The target is the universal stress protein from Lignipirellula cremea, which may be shown here as a single domain.

Target sequence: MPGSAVLSPRLLLSNKMSFTSPDRVLVPVDFSEESIQAVDSALEVVQSPENIWVIHVLGSISSVEPGVVWQVIDDGVRIQHTEEALQQRLADPRYQGLHRHVVVGDPGHCIAEFAAEENMDLIMLPSHGRTGFNRLLLGSVAERVVRLAHCPVLVIRR

Starting binder sequence: QIEFKLGEGKTIDLYFGKKTVERFMRLLEKAENGTATEEELEEFRRFINNALYLILYAARKKLKSEEEEEEQ

Computed backbone of the complex, before any changes:
Amino acid sequence: MPGSAVLSPRLLLSNKMSFTSPDRVLVPVDFSEESIQAVDSALEVVQSPENIWVIHVLGSISSVEPGVVWQVIDDGVRIQHTEEALQQRLADPRYQGLHRHVVVGDPGHCIAEFAAEENMDLIMLPSHGRTGFNRLLLGSVAERVVRLAHCPVLVIRR
Amino acid sequence: QIEFKLGEGKTIDLYFGKKTVERFMRLLEKAENGTATEEELEEFRRFINNALYLILYAARKKLKSEEEEEEQ
């Protein structure tokens, strides 16, 4: 009888054990078809588009454009323009509810930092961005994200 | 590092990087020592849930890919 009594509470725990999908999934986007396909893959993983955060990282351009010496480049304008482009790229109703963010900086660093600061459960990204054709190699951004991230990273290879 | 292949020309790789593993091991140690806060215990449980869900997700994608190959 004692052994049976010990098992009853454990049976209740096992009967209530379940695994839920990640609540907060970060998907970096560079407007490539591969990055958009990663968003579609995230939709398969989550319960709702509201569980997906899309981030695009703009590079810095201020000191390297010769014709810009006499004008001020406003990151705010660049961010707003890119946010509008991102909204249009993800206008399909299946994306309704997802979160969109645009930041300026180094992609690998910004992605990992955003994931940590916003308590992401998962980062999903393609192995290659706009330039990679080698099926066996991680792209430089993906490699850096895997190294820097404090949460799991799921890489979709094509 | 955990990799799942989904047939020819397609794969899903699930990575637990060094910082992710270090975070998990720190939480595990605190849970075993009884020094974890309630927030740290919830973080640990969430990590385990997410890791197992993702492993199962990747396994299901592999099985679906193999079924498509057999239907040829």

Structures and binding effects alike were computed from models, and none has been tested by experiment.

The first design put alanine in place of Thr20 and alanine in place of Glu69, and with both in the binder, binding to the target was predicted to weaken. Thr20 sits on the binder's first helix, where its side chain hydrogen-bonded to the backbone of the target's Ala149 and Cys151 and lay against His150 and Cys151. Alanine kept the contact with those two residues but, having no hydroxyl, lost the hydrogen bonds, a likely part of the cost. Glu69, near the end of the second helix, had no steady contact with the target before or after. The starting design remained the best design so far.

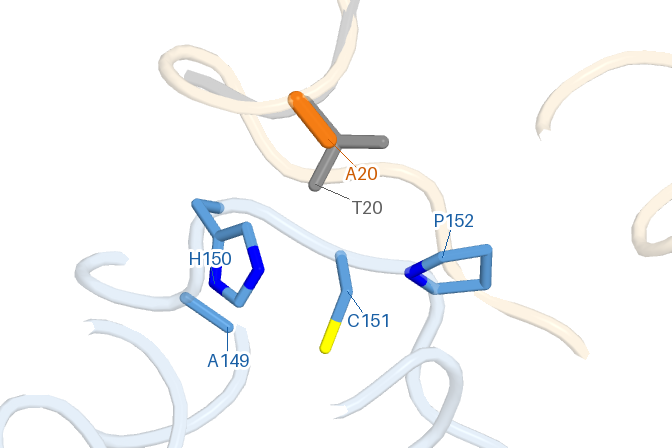
Close-up of alanine (orange) in place of the binder's Thr20 (gray), with the target's Ala149, His150, Cys151 and Pro152 in blue. These views use one predicted model apiece and draw its polar contacts as dashes; the discussion ignores those that don't recur across predictions.

The next design again had alanine in place of Thr20, now with lysine in place of Arg46. For binding to the target, this pair was predicted to be detrimental. Arg46, on the second helix, formed salt bridges with the target's Asp23 and Asp121, and lysine, also positively charged, kept both. At position 20 the hydrogen bonds to the backbone of Ala149 and Cys151 disappeared once more. The loss of that polar side chain is therefore the likelier source of the drop, though the two changes were not separated. Neither was kept.

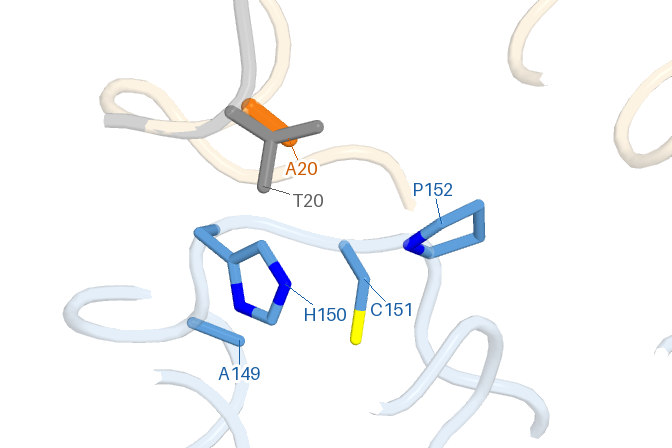
Close-up of alanine (orange) in place of the binder's Thr20 (gray), with the target's Ala149, His150, Cys151 and Pro152 in blue.

Then came glutamate in place of Lys19 and methionine in place of Leu54. Binding to the target under these two changes was predicted to be severely impaired. In the best design so far, Lys19 on the first helix lay against the target's Leu148 and His150, while Leu54 on the second helix filled a nonpolar spot beside Leu122 and Pro152. The new complex was not modelled with enough confidence to read its contacts, so they cannot explain the result. What can be said is that the first change reversed a charge and the second swapped one nonpolar side chain for another. The binder went back to Lys19 and Leu54.

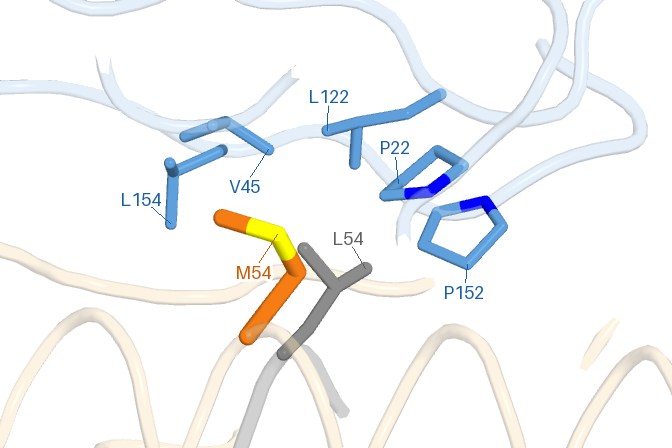
Close-up of methionine (orange) in place of the binder's Leu54 (gray), with the target's Pro22, Val45, Leu122, Pro152 and Leu154 in blue.

Consider asparagine in place of Gly9, leucine in place of Lys10 and serine in place of Asn49. Relative to the best design so far, the affinity of this binder for the target was predicted to be lower. Gly9 and Lys10, at the start of the second strand, had only grazed the target's Arg157 and Arg158, and their replacements lost even that. Asn49, on the second helix, had touched Phe19 and hydrogen-bonded to Thr20. Serine was too small to keep the Phe19 contact but still hydrogen-bonded to Thr20 and added the backbone of Ser18. Elsewhere, the binder's Tyr53 lost its contact with Phe19 and Asp13 its packing against Arg157. These contacts do not show which of the three changes was costly, and none was carried forward.

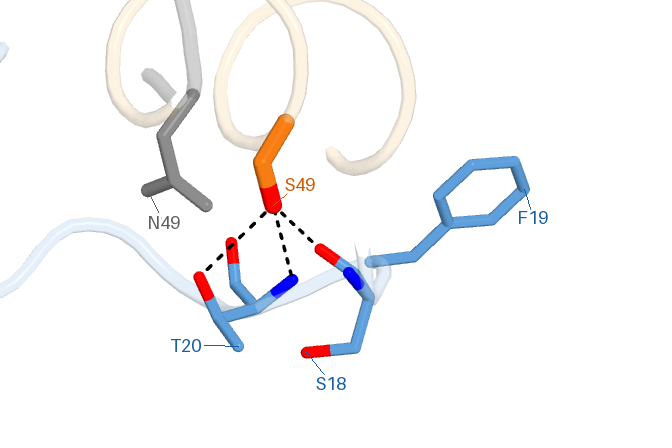
Close-up of serine (orange) in place of the binder's Asn49 (gray), with the target's Ser18, Phe19 and Thr20 in blue.

On the binder's second strand, isoleucine took the place of Asp13 and threonine the place of Tyr15. The binder bearing both was predicted to stick to the target far worse than the best design so far. Asp13 had paired with the target's Val155 through its backbone and formed a salt bridge with Arg157; isoleucine kept the backbone pairing but could not form the salt bridge. Tyr15 had covered Val146 and Val155 and hydrogen-bonded to Arg157, whereas threonine reached only Val146. Losing a large aromatic side chain from a nonpolar patch probably hurt, although the pair was tested only together. Asp13 and Tyr15 stayed.

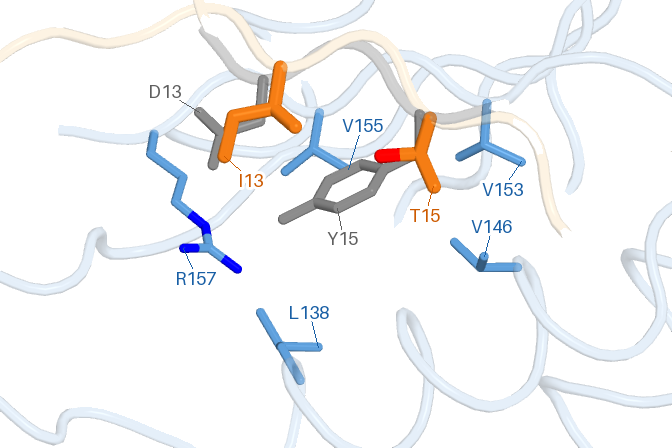
Close-up of isoleucine and threonine (orange) in place of the binder's Asp13 and Tyr15 (gray), with the target's Leu138, Val146, Val153, Val155 and Arg157 in blue.

If tyrosine in place of Arg23 and asparagine in place of Tyr53 were introduced into the binder, binding to the target was predicted to weaken greatly. Arg23, on the first helix, had hydrogen-bonded to the backbone of the target's His150. Tyr53, on the second, had rested against Phe19, Thr20, Ser21 and Pro22 and hydrogen-bonded to the backbone of Val45. The altered complex could not be placed confidently, so its contacts are unknown. Asparagine is much smaller than tyrosine and has no aromatic ring, which may be part of the reason. Both original residues were retained.

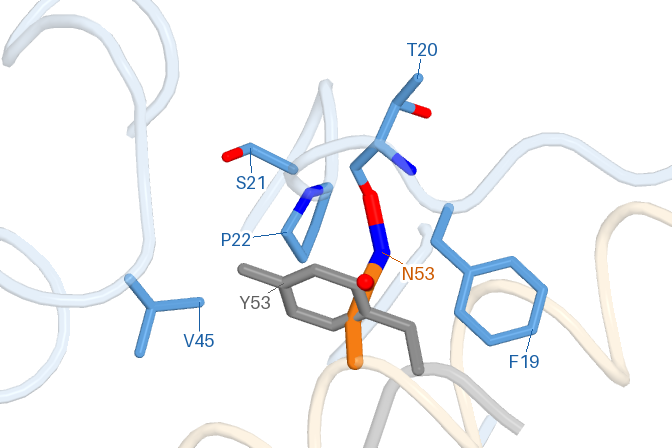
Close-up of asparagine (orange) in place of the binder's Tyr53 (gray), with the target's Phe19, Thr20, Ser21, Pro22 and Val45 in blue.

The following design carried phenylalanine in place of Lys19 and valine in place of Asn50. For binding to the target, the combination was predicted to be detrimental. Phenylalanine rested against Leu148 and His150 just as the lysine had. Asn50, on the second helix, had hydrogen-bonded to the target's Asp121; valine still touched that aspartate, but its nonpolar side chain could not hydrogen-bond to it. That unmet polar partner may account for some of the loss, and a new salt bridge from the binder's Glu3 to Arg157 did not make up for it. Lys19 and Asn50 were kept.

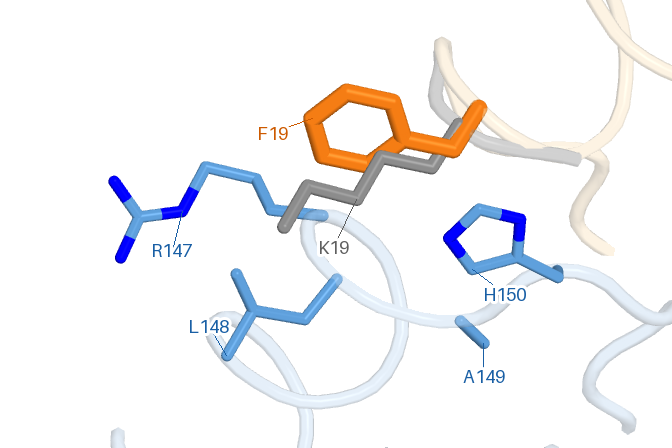
Close-up of phenylalanine (orange) in place of the binder's Lys19 (gray), with the target's Arg147, Leu148, Ala149 and His150 in blue.

Next, valine stood in place of Thr11 and valine in place of Asn49. Binding to the target under these changes was predicted to be impaired. Position 11, on the second strand, kept its backbone pairing with the target's Arg157 but lost its side-chain contact there. At position 49 the hydrogen bonds to Thr20 vanished and little contact of any kind remained, while the neighbouring Leu52 and Tyr53 came away from Phe19. A nonpolar side chain facing the polar Thr20 is a plausible cause, but not an isolated one. The best design so far was unchanged.

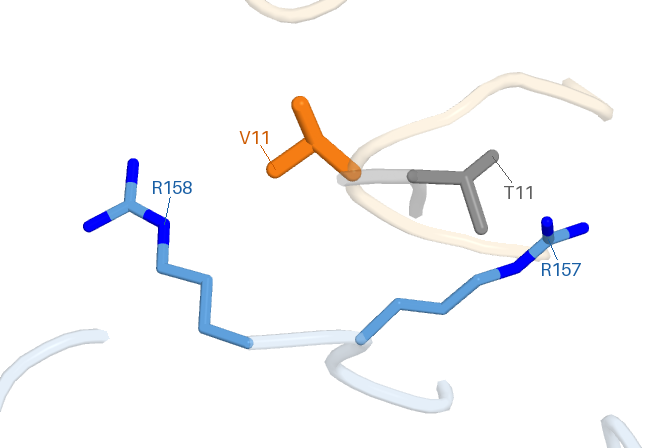
Close-up of valine (orange) in place of the binder's Thr11 (gray), with the target's Arg157 and Arg158 in blue.

Consider leucine in place of Asp13 together with glutamate in place of Lys19. Relative to the best design so far, the affinity of this binder for the target was predicted to be much lower. Leucine kept the backbone pairing with Val155 and the contact with Arg157, giving up only the salt bridge. Glutamate, though opposite in charge to lysine, still lay against Leu148 and His150. So modest a change in contacts does not explain so large a drop, and neither change was carried on.

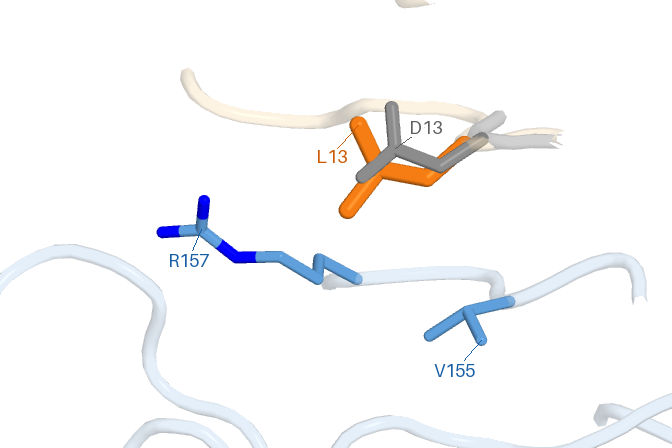
Close-up of leucine (orange) in place of the binder's Asp13 (gray), with the target's Val155 and Arg157 in blue.

Three changes then came together: aspartate in place of Thr20, phenylalanine in place of Tyr53 and phenylalanine in place of Leu54. The binder bearing them was predicted to stick to the target far worse than the best design so far. No reliable arrangement of the interface emerged from the model, so there are no new contacts to compare. Aspartate brought a negative charge to the place where Thr20 had met Ala149, His150 and Cys151, and phenylalanine put a bulkier side chain where Leu54 had fitted beside Leu122 and Pro152. Either might have contributed, but the result cannot be divided among the three. All were dropped.

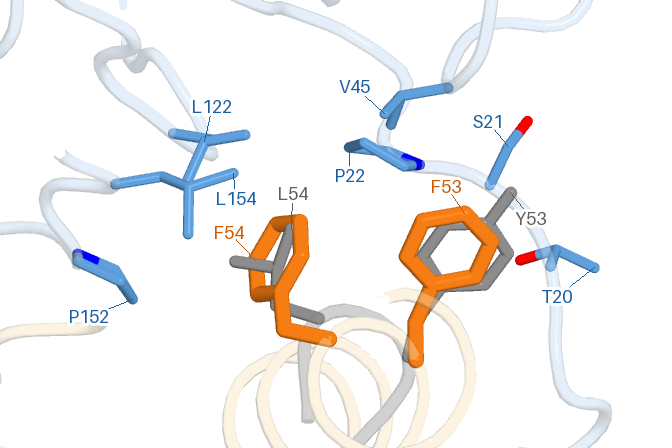
Close-up of phenylalanine at both positions (orange) in place of the binder's Tyr53 and Leu54 (gray), with the target's Thr20, Ser21, Pro22, Val45, Leu122, Pro152 and Leu154 in blue.

If alanine in place of Ile12, phenylalanine in place of Thr20 and tyrosine-to-phenylalanine at position 57 were introduced into the binder, binding to the target was predicted to weaken. Alanine on the second strand still met Leu154 and also touched Ile156. Phenylalanine at position 20 gained contact with Pro152 but lost the hydrogen bonds to the backbone of Ala149 and Cys151. Tyr57, on the second helix, had hydrogen-bonded to the target's Glu44 and touched Val45 and Leu154; phenylalanine kept only Val45. The lost polar contacts probably outweighed the added nonpolar ones, with no way to rank the three changes. None was kept.

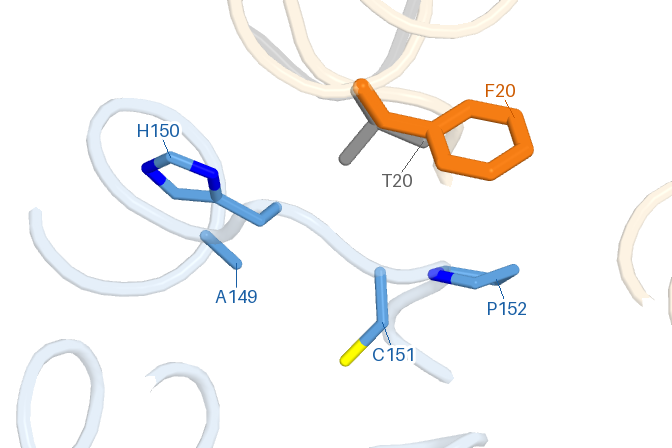
Close-up of phenylalanine (orange) in place of the binder's Thr20 (gray), with the target's Ala149, His150, Cys151 and Pro152 in blue.

Another design had aspartate in place of Tyr53 and glutamate in place of Lys61. For binding to the target, this pair was predicted to be strongly detrimental. Aspartate hydrogen-bonded to the backbone of Thr20 but gave up the tyrosine's broad contact with Phe19, Thr20, Ser21 and Pro22 and its hydrogen bond to the backbone of Val45. Lys61, further along the second helix, had formed a salt bridge with the target's Glu44, and glutamate set two negative charges near each other instead. Lost aromatic contact and charge repulsion probably both mattered, in unknown proportion. The binder kept Tyr53 and Lys61.

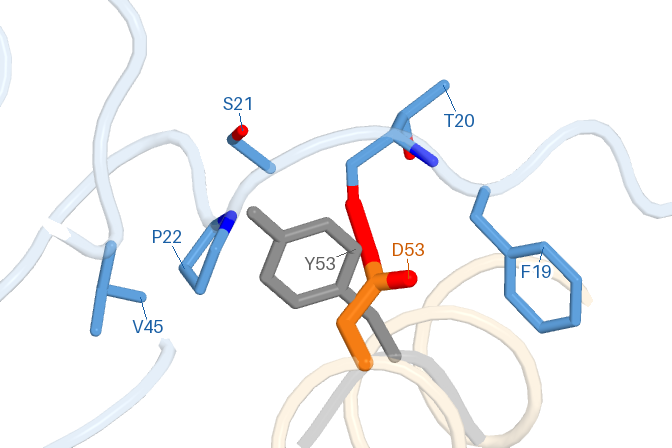
Close-up of aspartate (orange) in place of the binder's Tyr53 (gray), with the target's Phe19, Thr20, Ser21, Pro22 and Val45 in blue.

In the next design, isoleucine replaced Asp13, arginine replaced Lys19 and lysine replaced Arg46. Binding to the target under these three changes was predicted to be improved. Isoleucine kept the backbone pairing with Val155 while losing the salt bridge and side-chain contact with Arg157. Arginine lay against Leu148 and His150 as lysine had, and lysine at position 46 held both salt bridges, to Asp23 and Asp121. Positive charge was thus conserved at both helix positions, but the contacts do not show where the gain came from. All three changes were carried forward into the new best design.

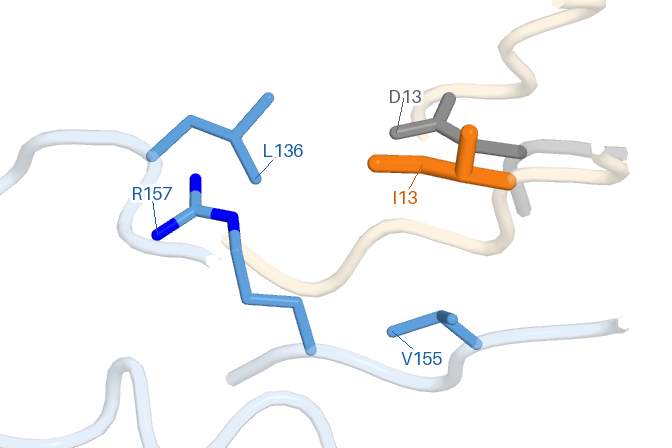
Close-up of isoleucine (orange) in place of the binder's Asp13 (gray), with the target's Leu136, Val155 and Arg157 in blue.

Consider, on that background, serine in place of Asn49 and isoleucine in place of Leu52, both on the second helix. Relative to the best design so far, the affinity of this binder for the target was predicted to be higher. Serine lost the asparagine's contact with Phe19 but hydrogen-bonded to both the backbone and the side chain of Thr20. Isoleucine, as nonpolar as leucine, stayed against Phe19. The binder's Asn50 also gained hydrogen bonds to Thr20, and its Thr20 now touched Pro152. Better polar contact with the target's Thr20 is a reasonable explanation, though the two changes were not tested apart. Both were kept.

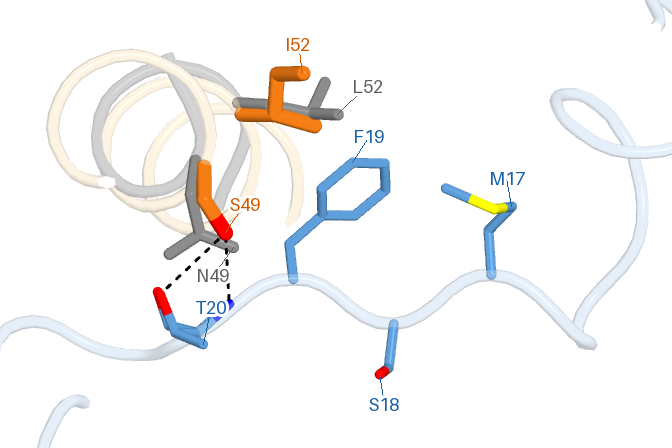
Close-up of serine and isoleucine (orange) in place of the binder's Asn49 and Leu52 (gray), with the target's Met17, Ser18, Phe19 and Thr20 in blue.

Methionine then went in place of Ile12 and phenylalanine in place of Tyr15. The binder bearing both was predicted to stick to the target better than the best design so far. Methionine still met Leu154. Phenylalanine held the tyrosine's contacts with Leu138, Val146 and Val155, added Val153, and kept the backbone pairing with Val153. The binder's Leu6 newly reached Ile156, while a few contacts from Asn50, Leu54 and Leu56 were lost. Large nonpolar side chains suit this nonpolar surface, which may be why the pair did well, but neither change can be credited alone. Both joined the best design so far.

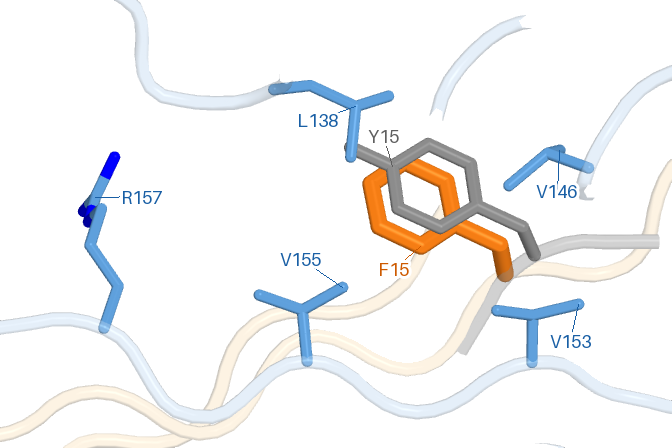
Close-up of phenylalanine (orange) in place of the binder's Tyr15 (gray), with the target's Leu138, Val146, Val153, Val155 and Arg157 in blue.

If aspartate in place of Glu32 and phenylalanine in place of Tyr53 were introduced into this binder, binding to the target was predicted to weaken. Glu32, on the first helix, had only brushed the target's Gly3 and Ser4, and the shorter aspartate did not reach them. Phenylalanine stayed against Phe19, Thr20, Ser21 and Pro22 but lost both the contact with Val45 and the hydrogen bond to its backbone. The missing hydroxyl is the likelier cause, since position 32 had contributed so little. Glu32 and Tyr53 were restored.

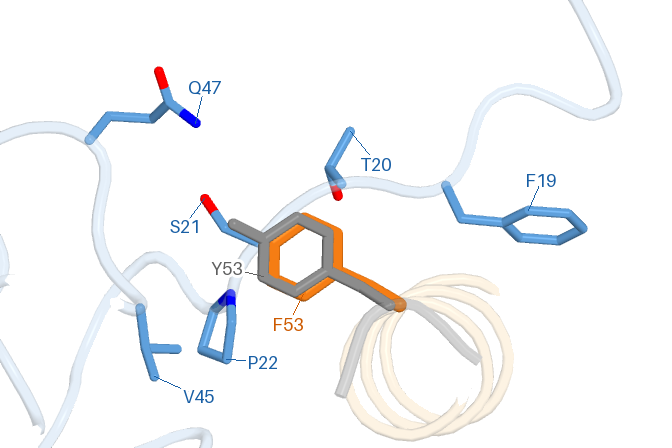
Close-up of phenylalanine (orange) in place of the binder's Tyr53 (gray), with the target's Phe19, Thr20, Ser21, Pro22, Val45 and Gln47 in blue.

A further design returned tyrosine in place of Phe15 and put tyrosine in place of Arg45. For binding to the target, the pair was predicted to be neutral. Tyrosine at position 15 made the same contacts as phenylalanine, with Leu138, Val146, Val153 and Val155. Arg45, on the second helix, had scarcely met the target's Asn15, and its replacement did not meet it at all. The unchanged contacts at position 15 suggest that its aromatic ring matters more than its hydroxyl. With no predicted gain, the best design so far kept Phe15 and Arg45.

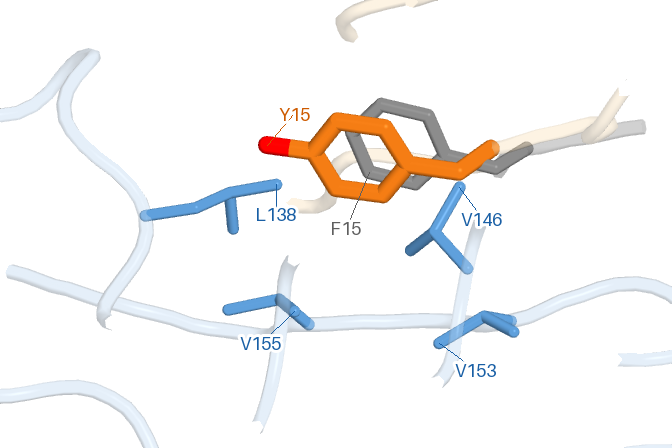
Close-up of tyrosine (orange) in place of the binder's Phe15 (gray), with the target's Leu138, Val146, Val153 and Val155 in blue.

The last design placed asparagine in place of Gly9 and alanine in place of Thr20. Binding to the target under these changes was predicted to be impaired. Asparagine made the same slight contact with Arg157 and Arg158 as glycine. Alanine paired with Ala149 through its backbone and touched Cys151, but lost the threonine side chain's hydrogen bonds and its contacts with His150 and Pro152. The missing hydroxyl is again the likelier reason, and neither change was adopted.

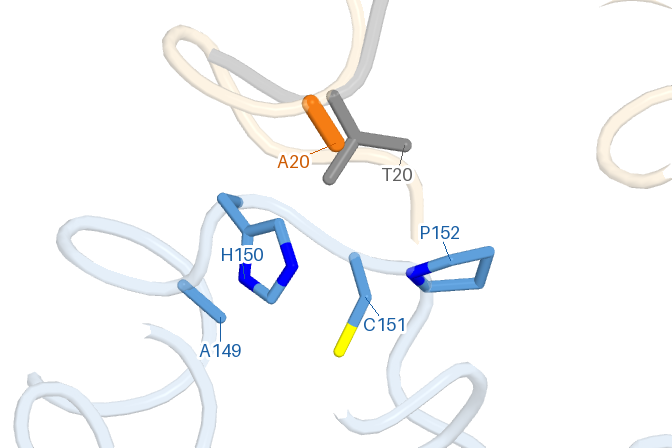
Close-up of alanine (orange) in place of the binder's Thr20 (gray), with the target's Ala149, His150, Cys151 and Pro152 in blue.

The overall best was therefore the design carrying Met12, Ile13, Phe15, Arg19, Lys46, Ser49 and Ile52, predicted to bind far better than the starting design.

Final binder sequence: QIEFKLGEGKTMILFFGKRTVERFMRLLEKAENGTATEEELEEFRKFISNAIYLILYAARKKLKSEEEEEEQ

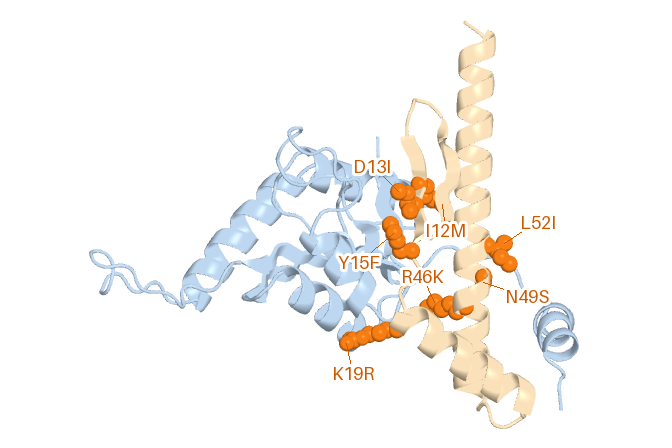
The whole final complex, with the target in pale blue, the binder in pale orange and the side chains that differ from the start as orange spheres.

Taken together, the predictions favor a binder that meets this target with a nonpolar strand and two helices carrying well-placed polar and positively charged groups. On the strand, positions 12 and 14 call for nonpolar side chains against Leu154, and position 15 for a large aromatic one among Leu138, Val146, Val153 and Val155; phenylalanine and tyrosine looked interchangeable there, while threonine appeared in a much weaker design. Position 13 does not seem to need its aspartate, since isoleucine was part of an improved design, though it also appeared in a poor one.

On the first helix, position 20 favors threonine, whose side chain hydrogen-bonds to the backbone of Ala149 and Cys151. Alanine, phenylalanine and aspartate all appeared there only in weaker designs, always with other changes. Position 19 accepts lysine or arginine; glutamate is best avoided, having been present in two much weaker designs.

On the second helix, Tyr53 looks especially valuable for combining aromatic contact around Phe19 and Pro22 with a hydrogen bond to the backbone of Val45. Every replacement tried there came with a predicted loss, though never alone. Position 49 suits a small polar residue facing Thr20 better than valine, and position 52 a nonpolar one against Phe19. Position 54 is best left as leucine, given the poor designs containing methionine or phenylalanine. Positive charge belongs at position 46, near Asp23 and Asp121, and at position 61, near Glu44, where a negative charge should be avoided. Because most changes were tested in combination, these preferences are safer as guides to the next design than as verdicts on single residues.